The starting design is a 119-residue nanobody, modelled against a DUF6985 domain-containing protein from Aeromonas, with its CDR3 loop supplying most of the interface.

Target sequence: MGAVGFYEDDEGVCCYLLLRAFGSKSIQVINLEHYELYEKFKEDVRFIYKNQIEIHQTVIASIDEYVRQKYQSDDHSLELMKIYTFHNVEREFGLLFDCREDPEHGIGVRINKDGVVIKVGSAETAFL

Starting design: QVQLQESGGGLVQAGGSLRLSCAASGYISSISIMAWYRQAPGKEREFVAAISRDGSTIYADSVKGRFTISRDNAKNTVYLQMNSLKPEDTAVYYCAAITFVNFRLRYYWGQGTQVTVSS

Predicted structure:
């Protein structure tokens, strides 16, 4: 992962990663409500980048099941919009997706340090 | 714009109870989460509790089992019931409203209310 730039955003310190497992667009990764550049955030960013293929496989499977059950639809046009990290929580990440089935609110996925999906729900699942 | 007004802070003996209130006004239909944070002198502001629009709650480990967040939708007010208070709970408590519009979070903060727990 070479040199990654870090920037200040309204939501926290952030960076932009090209996560090819999720697509061709760079994804904003934000340390929610923390505005200094802590070493933990850098470690979380490196973890996400290194494990993106496994994270993608697990997360997409969980969202597909959620969308099927909630909306009775097999059509799931999903776009990863951003990823939240949490300074005071040992390696959890929130992934926020745009979804055709819920275009106003999106879908949130919470995963733990082992890359296991612990919750799927509306957008607040990604950042609460 | 969302405006927040906290009340209910004060001085209380260790082991006692206190109830904080936070009334929200303005553009409140966009509020996704109401939350409480606290900041002790010389420390960073820390998360205490939150309640989402659907009623789901989250608590910091240090307050689980002692604090309860609740809401009154008719009054647009969130409450923090604080039981079994300890001196380390002494802090300024801030109410926060979190809006989520077009995949962007925005935080609105109250002015804070002082809670002091004496031995």
């Amino acid at each position: 992962m070479g040199a990654v730039g870090f920037y200040e955003d309204d939501e926290g310190v952030c960076c932009y990663l090209l996560l090819r497992a999720f697509g061709s667009k760079s994804i904003q990764v934000i340390n929610l409500e923390h505005y200094e550049l802590y070493e933990k955030f850098k470690e979380d960013v490196r973890f996400i980048y290194k494990n993106q293929i496994e994270i993608h496989q697990t997360v997409i499977a969980s969202i597909d099941e959620y969308v099927r059950q909630k909306y009775q639809s097999d059509d799931h046009s999903l776009e990863l919009m951003k990823i939240y990290t949490f300074h005071n929580v040992e390696r959890e990440f929130g992934l926020l997706f745009d979804c055709r089935e819920d275009p106003e609110h999106g879908i949130g996925v919470r995963i733990n340090k082992d890359g296991v999906v612990i919750k799927v729900g509306s957008a607040e699942t990604a950042f609460l | 714009q969302v405006q927040l007004q906290e009340s209910g802070g004060g001085l209380v003996q260790a082991g006692g109870s206190l109830r904080l209130s936070c009334a929200a006004s303005g553009y409140i239909s966009s509020i996704s989460i109401m939350a409480w944070y606290r900041q002790a002198p010389g420390k960073e502001r820390e998360f205490v509790a939150a309640i989402s629009r659907d009623g789901s709650t989250i608590y910091a480990d240090s307050v689980k089992g002692r604090f309860t967040i609740s809401r009154d939708n008719a009054k647009n007010t969130v409450y923090l019931q604080m039981n079994s208070l300890k001196p380390e709970d002494t802090a300024v408590y801030y109410c926060a409203a979190i809006t989520f519009v077009n995949f962007r979070l925005r935080y609105y903060w109250g002015q804070g209310t002082q809670v002091t727990v004496s031995s």

Residues are numbered sequentially along each chain, without an antibody numbering scheme. In the binder's CDR3, Phe100, Phe103 and Leu105 cover a largely hydrophobic surface, Arg104 pairs with two target aspartates, and Tyr107 rests against target Glu33. Binder Ile33 and Ile58 meet the target's C-terminal end, while binder Asp54 lies near the like-charged target Glu124.

All structures and effects on binding described here are computed predictions rather than measurements.

## Step 1: position 104

Does p.Arg104Pro help or hurt? It hurts predicted binding badly.

Arg104 forms salt bridges with target Asp9 and Asp10. Proline removes the charge and constrains the backbone, and either could explain the loss, though the variant cannot be placed reliably on the target. We keep the starting design.

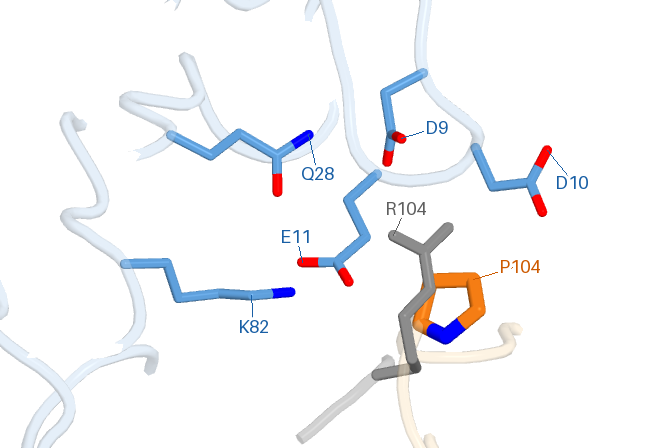
Here p.Arg104Pro is overlaid on the earlier pose near target Asp9 and Asp10, with the old side chain gray, the new one orange and target residues blue. Each close-up shows one of several predicted models, with close polar atoms joined by dashes; the text goes by what most predictions agree on, which may be fewer bonds.

## Step 2: positions 58 and 104

Can you tell me whether p.Ile58Glu with p.Arg104Thr improves affinity? No, predicted affinity drops.

Ile58, in CDR2, lies against target Leu128, a hydrophobic neighbour unlikely to suit glutamate. Threonine, meanwhile, cannot reproduce the salt bridges of Arg104. With two replacements and an uncertain pose, we cannot divide the blame, and neither is kept.

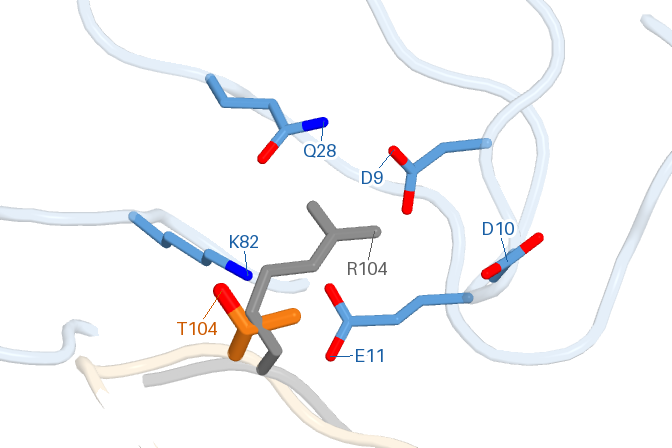
The replacement p.Arg104Thr is shown with target Asp9, Asp10 and Lys82.

## Step 3: position 105

Does the binder bind the target better with p.Leu105Phe? No, it is predicted to bind worse.

Leu105 nestles among target Glu11, Leu32, Tyr84 and Phe127, with a backbone hydrogen bond to Glu11. Phenylalanine is also hydrophobic, so its larger, flatter shape may be the trouble, although there is no dependable pose to check. Leucine stays.

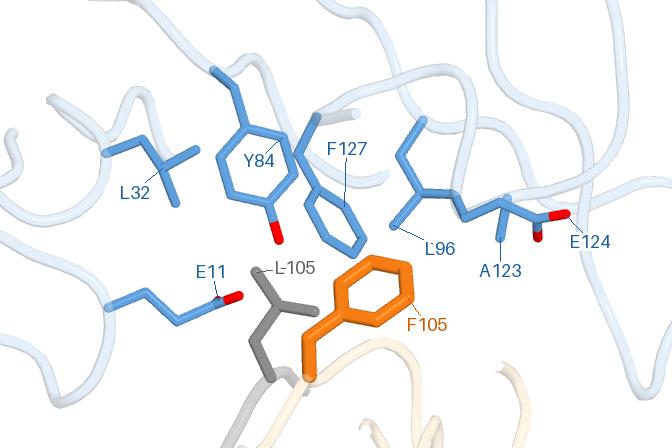
Target Glu11, Leu32, Tyr84 and Phe127 are drawn around p.Leu105Phe.

## Step 4: position 52

Is the binder worse after p.Ser52Thr than the best design so far? No, it is predicted to bind better.

Ser52, in CDR2, has no consistent contact with the target, and threonine only grazes target Glu124. So faint a contact does not really explain the gain. We carry Thr52 forward.

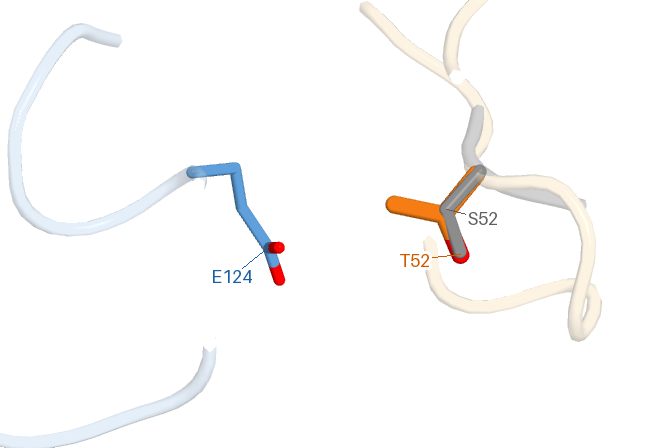
The replacement p.Ser52Thr appears beside target Glu124, with the old binder overlaid on the new pose.

## Step 5: position 33

Does p.Ile33Glu help or hurt? It hurts, and the predicted loss is large.

Ile33, in CDR1, leans on target Phe127 and Leu128. The variant's placement is uncertain, but glutamate would bring a charge against these hydrophobic residues and close to target Glu124, probably an unfavorable setting. We discard it.

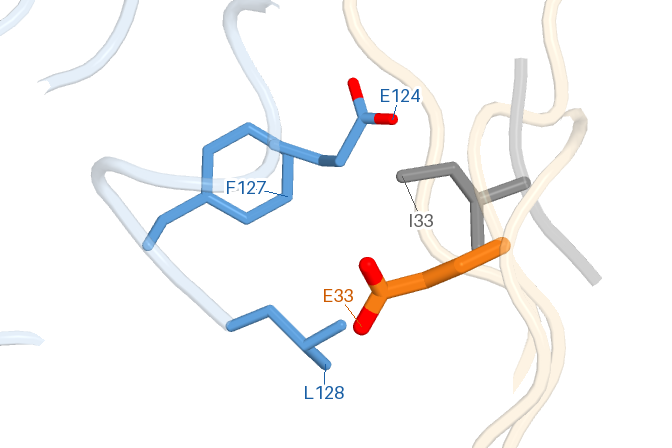
This view shows p.Ile33Glu with target Glu124, Phe127 and Leu128.

## Step 6: positions 50 and 107

Would you say that p.Ala50Tyr with p.Tyr107Leu improves affinity? No, computed affinity drops sharply.

Ala50, in CDR2, just brushes target Leu128, and Tyr107 lies against target Glu33. Tyrosine at 50 might crowd the interface, while leucine at 107 gives up a broad ring. No reliable pose emerges, and either replacement could be responsible. Both are dropped.

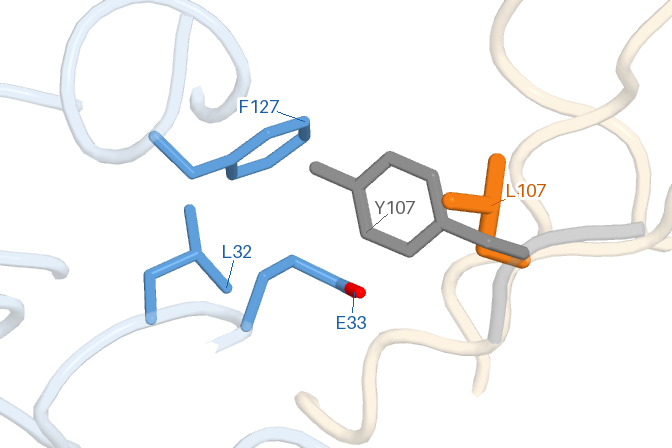
The replacement p.Tyr107Leu is shown with target Leu32, Glu33 and Phe127.

## Step 7: position 103

Is the target bound better with p.Phe103Arg? No, modelled binding is far worse.

Phe103 sits against target Met81, Leu96 and Asp98, all in strands, and makes a backbone hydrogen bond to target Lys82. Asp98 might seem to invite arginine, but the methionine and leucine probably favor a nonpolar ring. The variant finds no convincing pose and is set aside.

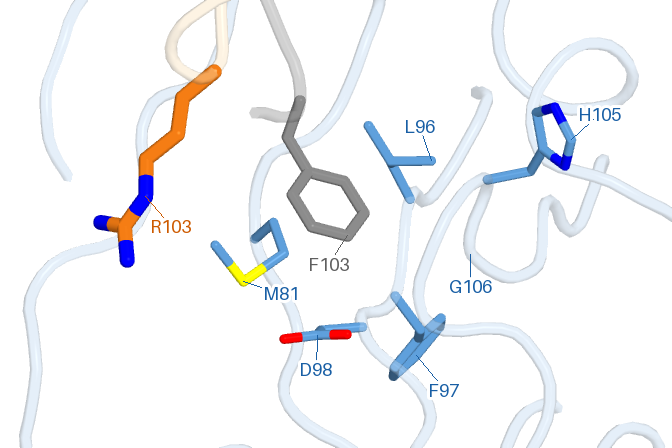
Here p.Phe103Arg is overlaid on the earlier pose beside target Met81, Leu96 and Asp98.

## Step 8: position 103 again

Does p.Phe103Ile leave us with a worse binder than the best design so far? Yes, far worse, by prediction.

Isoleucine stays nonpolar, yet its pose is also unresolved. Hydrophobicity alone seems insufficient: a short, branched chain may fail to span target Met81, Leu96 and Asp98 as the ring does. Phe103 remains.

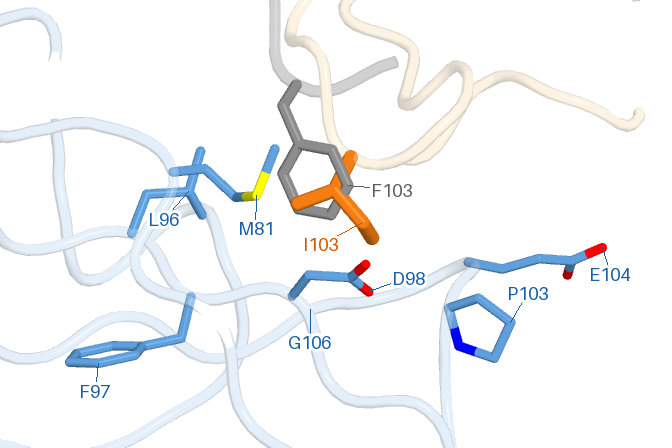
Target Met81, Leu96 and Asp98 are drawn around p.Phe103Ile.

## Step 9: position 32

Does p.Ser32Tyr help or hurt? It helps predicted binding.

Ser32, in CDR1, makes no lasting contact. Tyrosine reaches target His105, Ala123 and Phe127 and hydrogen-bonds to target Glu124, while binder Phe103 gains contact with that same histidine. The larger side chain apparently engages surface that serine cannot reach. Tyr32 joins Thr52 in the best design so far.

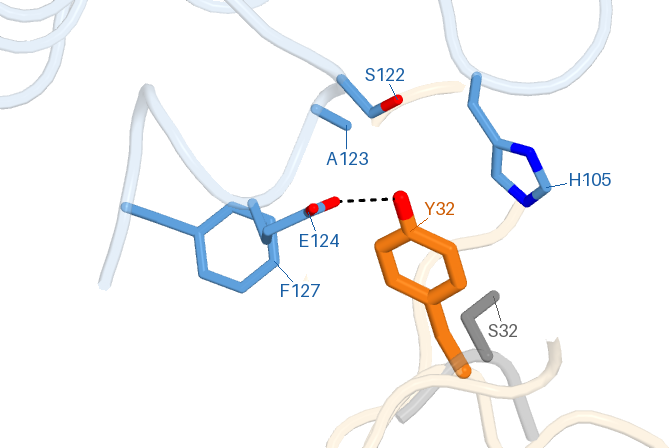
This view shows p.Ser32Tyr with target His105, Ala123, Glu124 and Phe127.

## Step 10: positions 103 and 105

Could you tell me whether p.Phe103Trp with p.Leu105Asn improves affinity? No, predicted affinity falls steeply.

Tryptophan keeps the contacts of Phe103 and adds target Phe97. Asparagine gains hydrogen bonds to target Glu11 and Tyr84 but loses leucine's packing against target Leu32 and Tyr84. New contacts, then, guarantee nothing. Burying a polar amide may be costly, or tryptophan may be too bulky; this step cannot separate the two. Neither is kept.

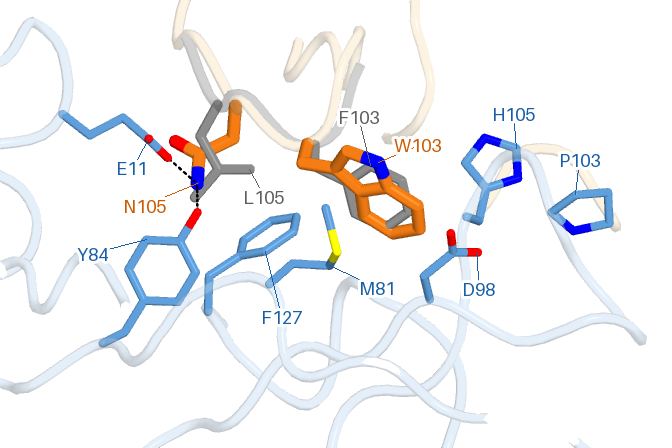
Both p.Phe103Trp and p.Leu105Asn appear with target Glu11, Met81, Tyr84, Asp98 and Phe127.

## Step 11: threonine at 32

Is the binder worse after p.Tyr32Thr than the best design so far? Yes, it is expected to bind worse.

Threonine retains neither tyrosine's packing nor its hydrogen bond, and binder Phe100 and Phe103 both lose touch with target His105. This suggests that Tyr32 also supports neighbouring contacts, and it stays.

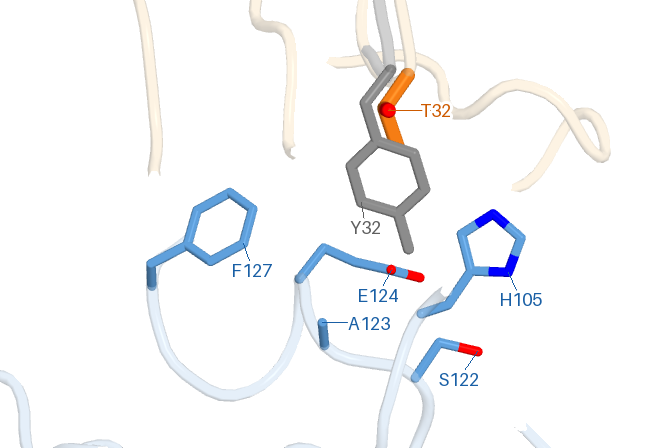
The replacement p.Tyr32Thr is shown with target His105, Glu124 and Phe127.

## Step 12: positions 32 and 105

Does the binder bind better with p.Tyr32His and p.Leu105Gln? No, predicted binding is much worse.

Histidine offers target His105 and Phe127 a smaller, more polar ring, and glutamine puts an amide where leucine meets target Leu32 and Tyr84. Either could weaken hydrophobic packing, but the pose is unreliable and their effects are entangled. We discard both.

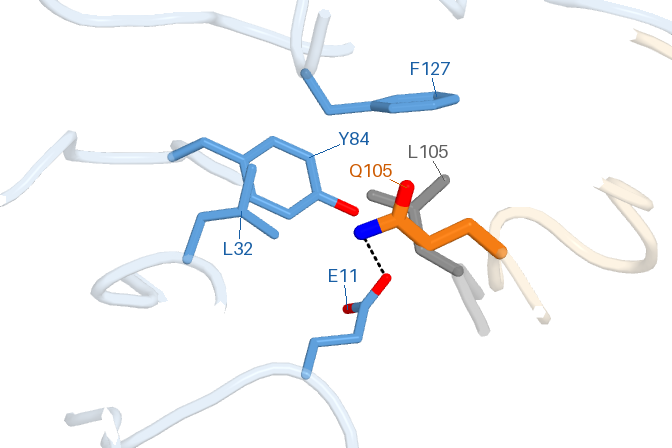
Target Glu11, Leu32, Tyr84 and Phe127 are drawn around p.Leu105Gln.

## Step 13: methionine at 32

Does p.Tyr32Met help or hurt? It hurts computed binding.

Methionine touches target Glu124 but gives up the hydrogen bond and the contacts with target His105, Ala123 and Phe127. Elsewhere, binder Arg104 loses its salt bridge to target Asp10. A flexible chain seems a poor substitute for a flat ring, so we retain tyrosine.

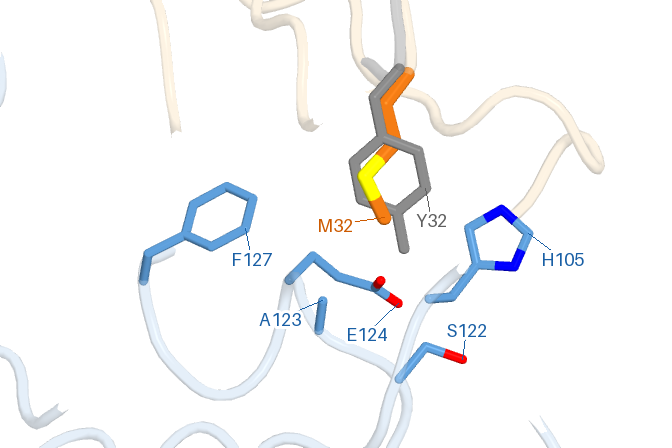
This view shows p.Tyr32Met with target His105, Ala123, Glu124 and Phe127.

## Step 14: positions 33 and 100

Would you expect p.Ile33Val with p.Phe100Leu to improve affinity? Yes, predicted affinity improves.

Valine keeps isoleucine's contacts with target Phe127 and Leu128 and loses the one with Glu124. Leucine at 100 still meets target His105, but no longer Leu96, Ala123 or Phe127. These losses do not explain the gain, though smaller side chains might let their neighbours settle better. We carry both forward without crediting either alone.

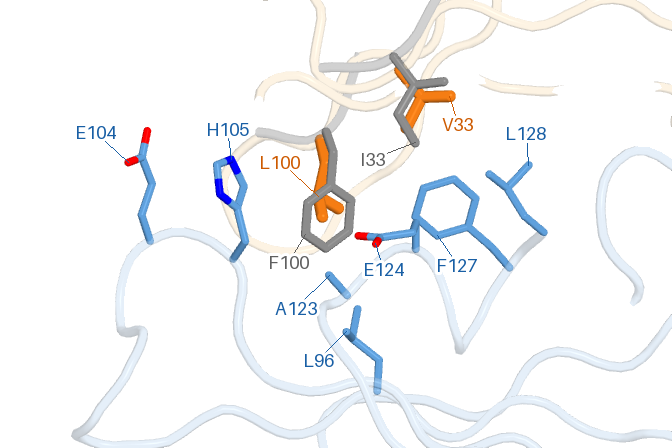
Both p.Phe100Leu and p.Ile33Val appear with target Leu96, His105, Phe127 and Leu128.

## Step 15: phenylalanine at 32

Does the binder hold the target better with p.Tyr32Phe? No, modelled binding is about the same.

Phenylalanine preserves the ring's contacts with target His105, Ala123, Glu124 and Phe127. The hydrogen bond to Glu124 disappears, as does the backbone hydrogen bond between binder Leu105 and target Glu11. The ring therefore seems to matter more than the hydroxyl. With no clear gain, Tyr32 stays.

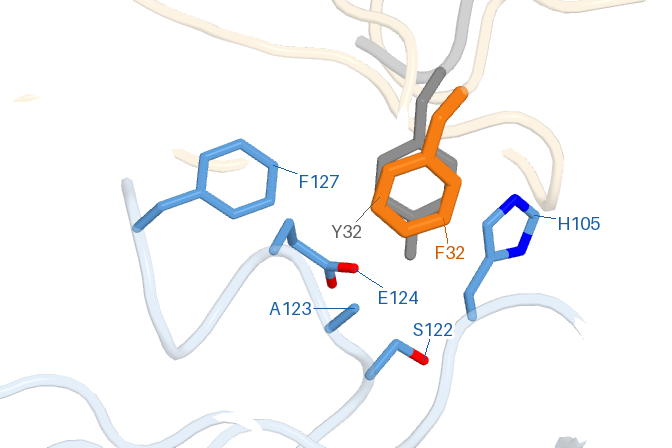
The replacement p.Tyr32Phe is shown with target His105, Ala123, Glu124 and Phe127.

## Step 16: arginine at 32

Is the binder worse after p.Tyr32Arg than the best design so far? Yes, it is predicted to bind worse.

Arginine forms a salt bridge with target Glu124 and a hydrogen bond to the backbone of target His105, but leaves Ala123 and Phe127. Binder Leu100 and Phe103 lose contact with that histidine. Binder Ala50 and Ile58 replace Phe47 against target Leu128, and binder Val33 reaches target Glu124. These gains apparently cannot repay the loss of the ring, and we keep tyrosine.

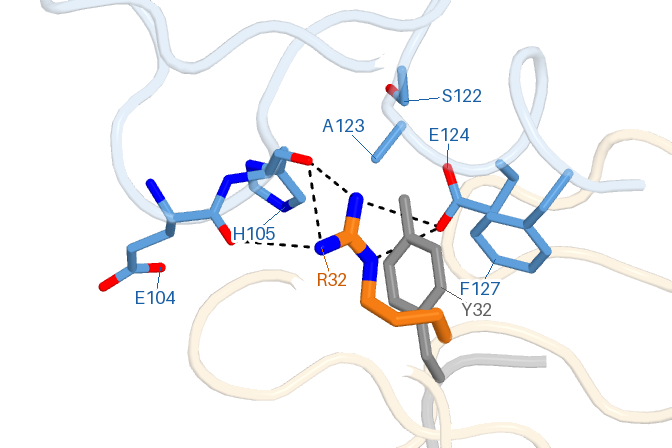
Target His105, Ala123, Glu124 and Phe127 are drawn around p.Tyr32Arg.

## What the target wants

The best design overall comes from step 14 and carries p.Ser32Tyr, p.Ile33Val, p.Ser52Thr and p.Phe100Leu. It is predicted to bind far better than the start, with a confidently modelled interface.

Final design: QVQLQESGGGLVQAGGSLRLSCAASGYISSIYVMAWYRQAPGKEREFVAAITRDGSTIYADSVKGRFTISRDNAKNTVYLQMNSLKPEDTAVYYCAAITLVNFRLRYYWGQGTQVTVSS

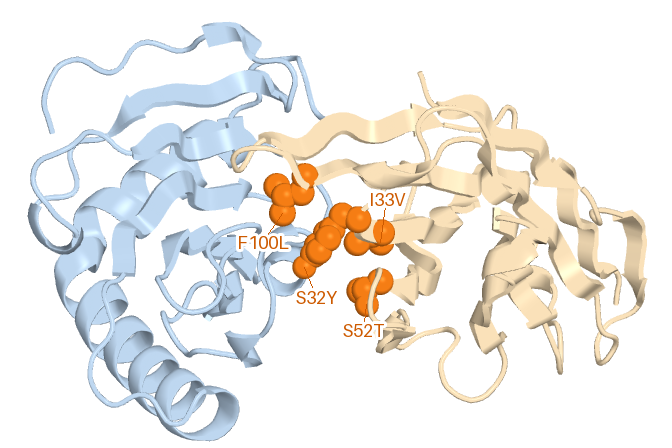
The final complex shows the target in pale blue and the binder in pale orange, with side chains that differ from the start as orange spheres.

In CDR3, the predictions favor phenylalanine at 103 against target Met81 and Leu96, arginine at 104 beside target Asp9 and Asp10, and leucine at 105 among target Leu32, Tyr84 and Phe127. In CDR1, they favor tyrosine or phenylalanine at 32, spanning target His105 and the helix bearing Ala123, Glu124 and Phe127.

They also favor modest hydrophobic side chains at 33 and 100, tested as the valine and leucine pair, and threonine at 52. Binder Phe47 in the framework, Ile98 and Tyr107 complete the interface against target Leu128, Phe127 and Glu33 respectively, though no step tests them alone.

The predictions argue against proline at 104, glutamate at 33, arginine or isoleucine at 103, phenylalanine at 105, and giving up the ring at 32. Polar amides at 105 also look unpromising, though they appear only in paired replacements. Overall, the predictions favor well-fitted hydrophobic side chains, with a positive charge placed by the target's pair of aspartates.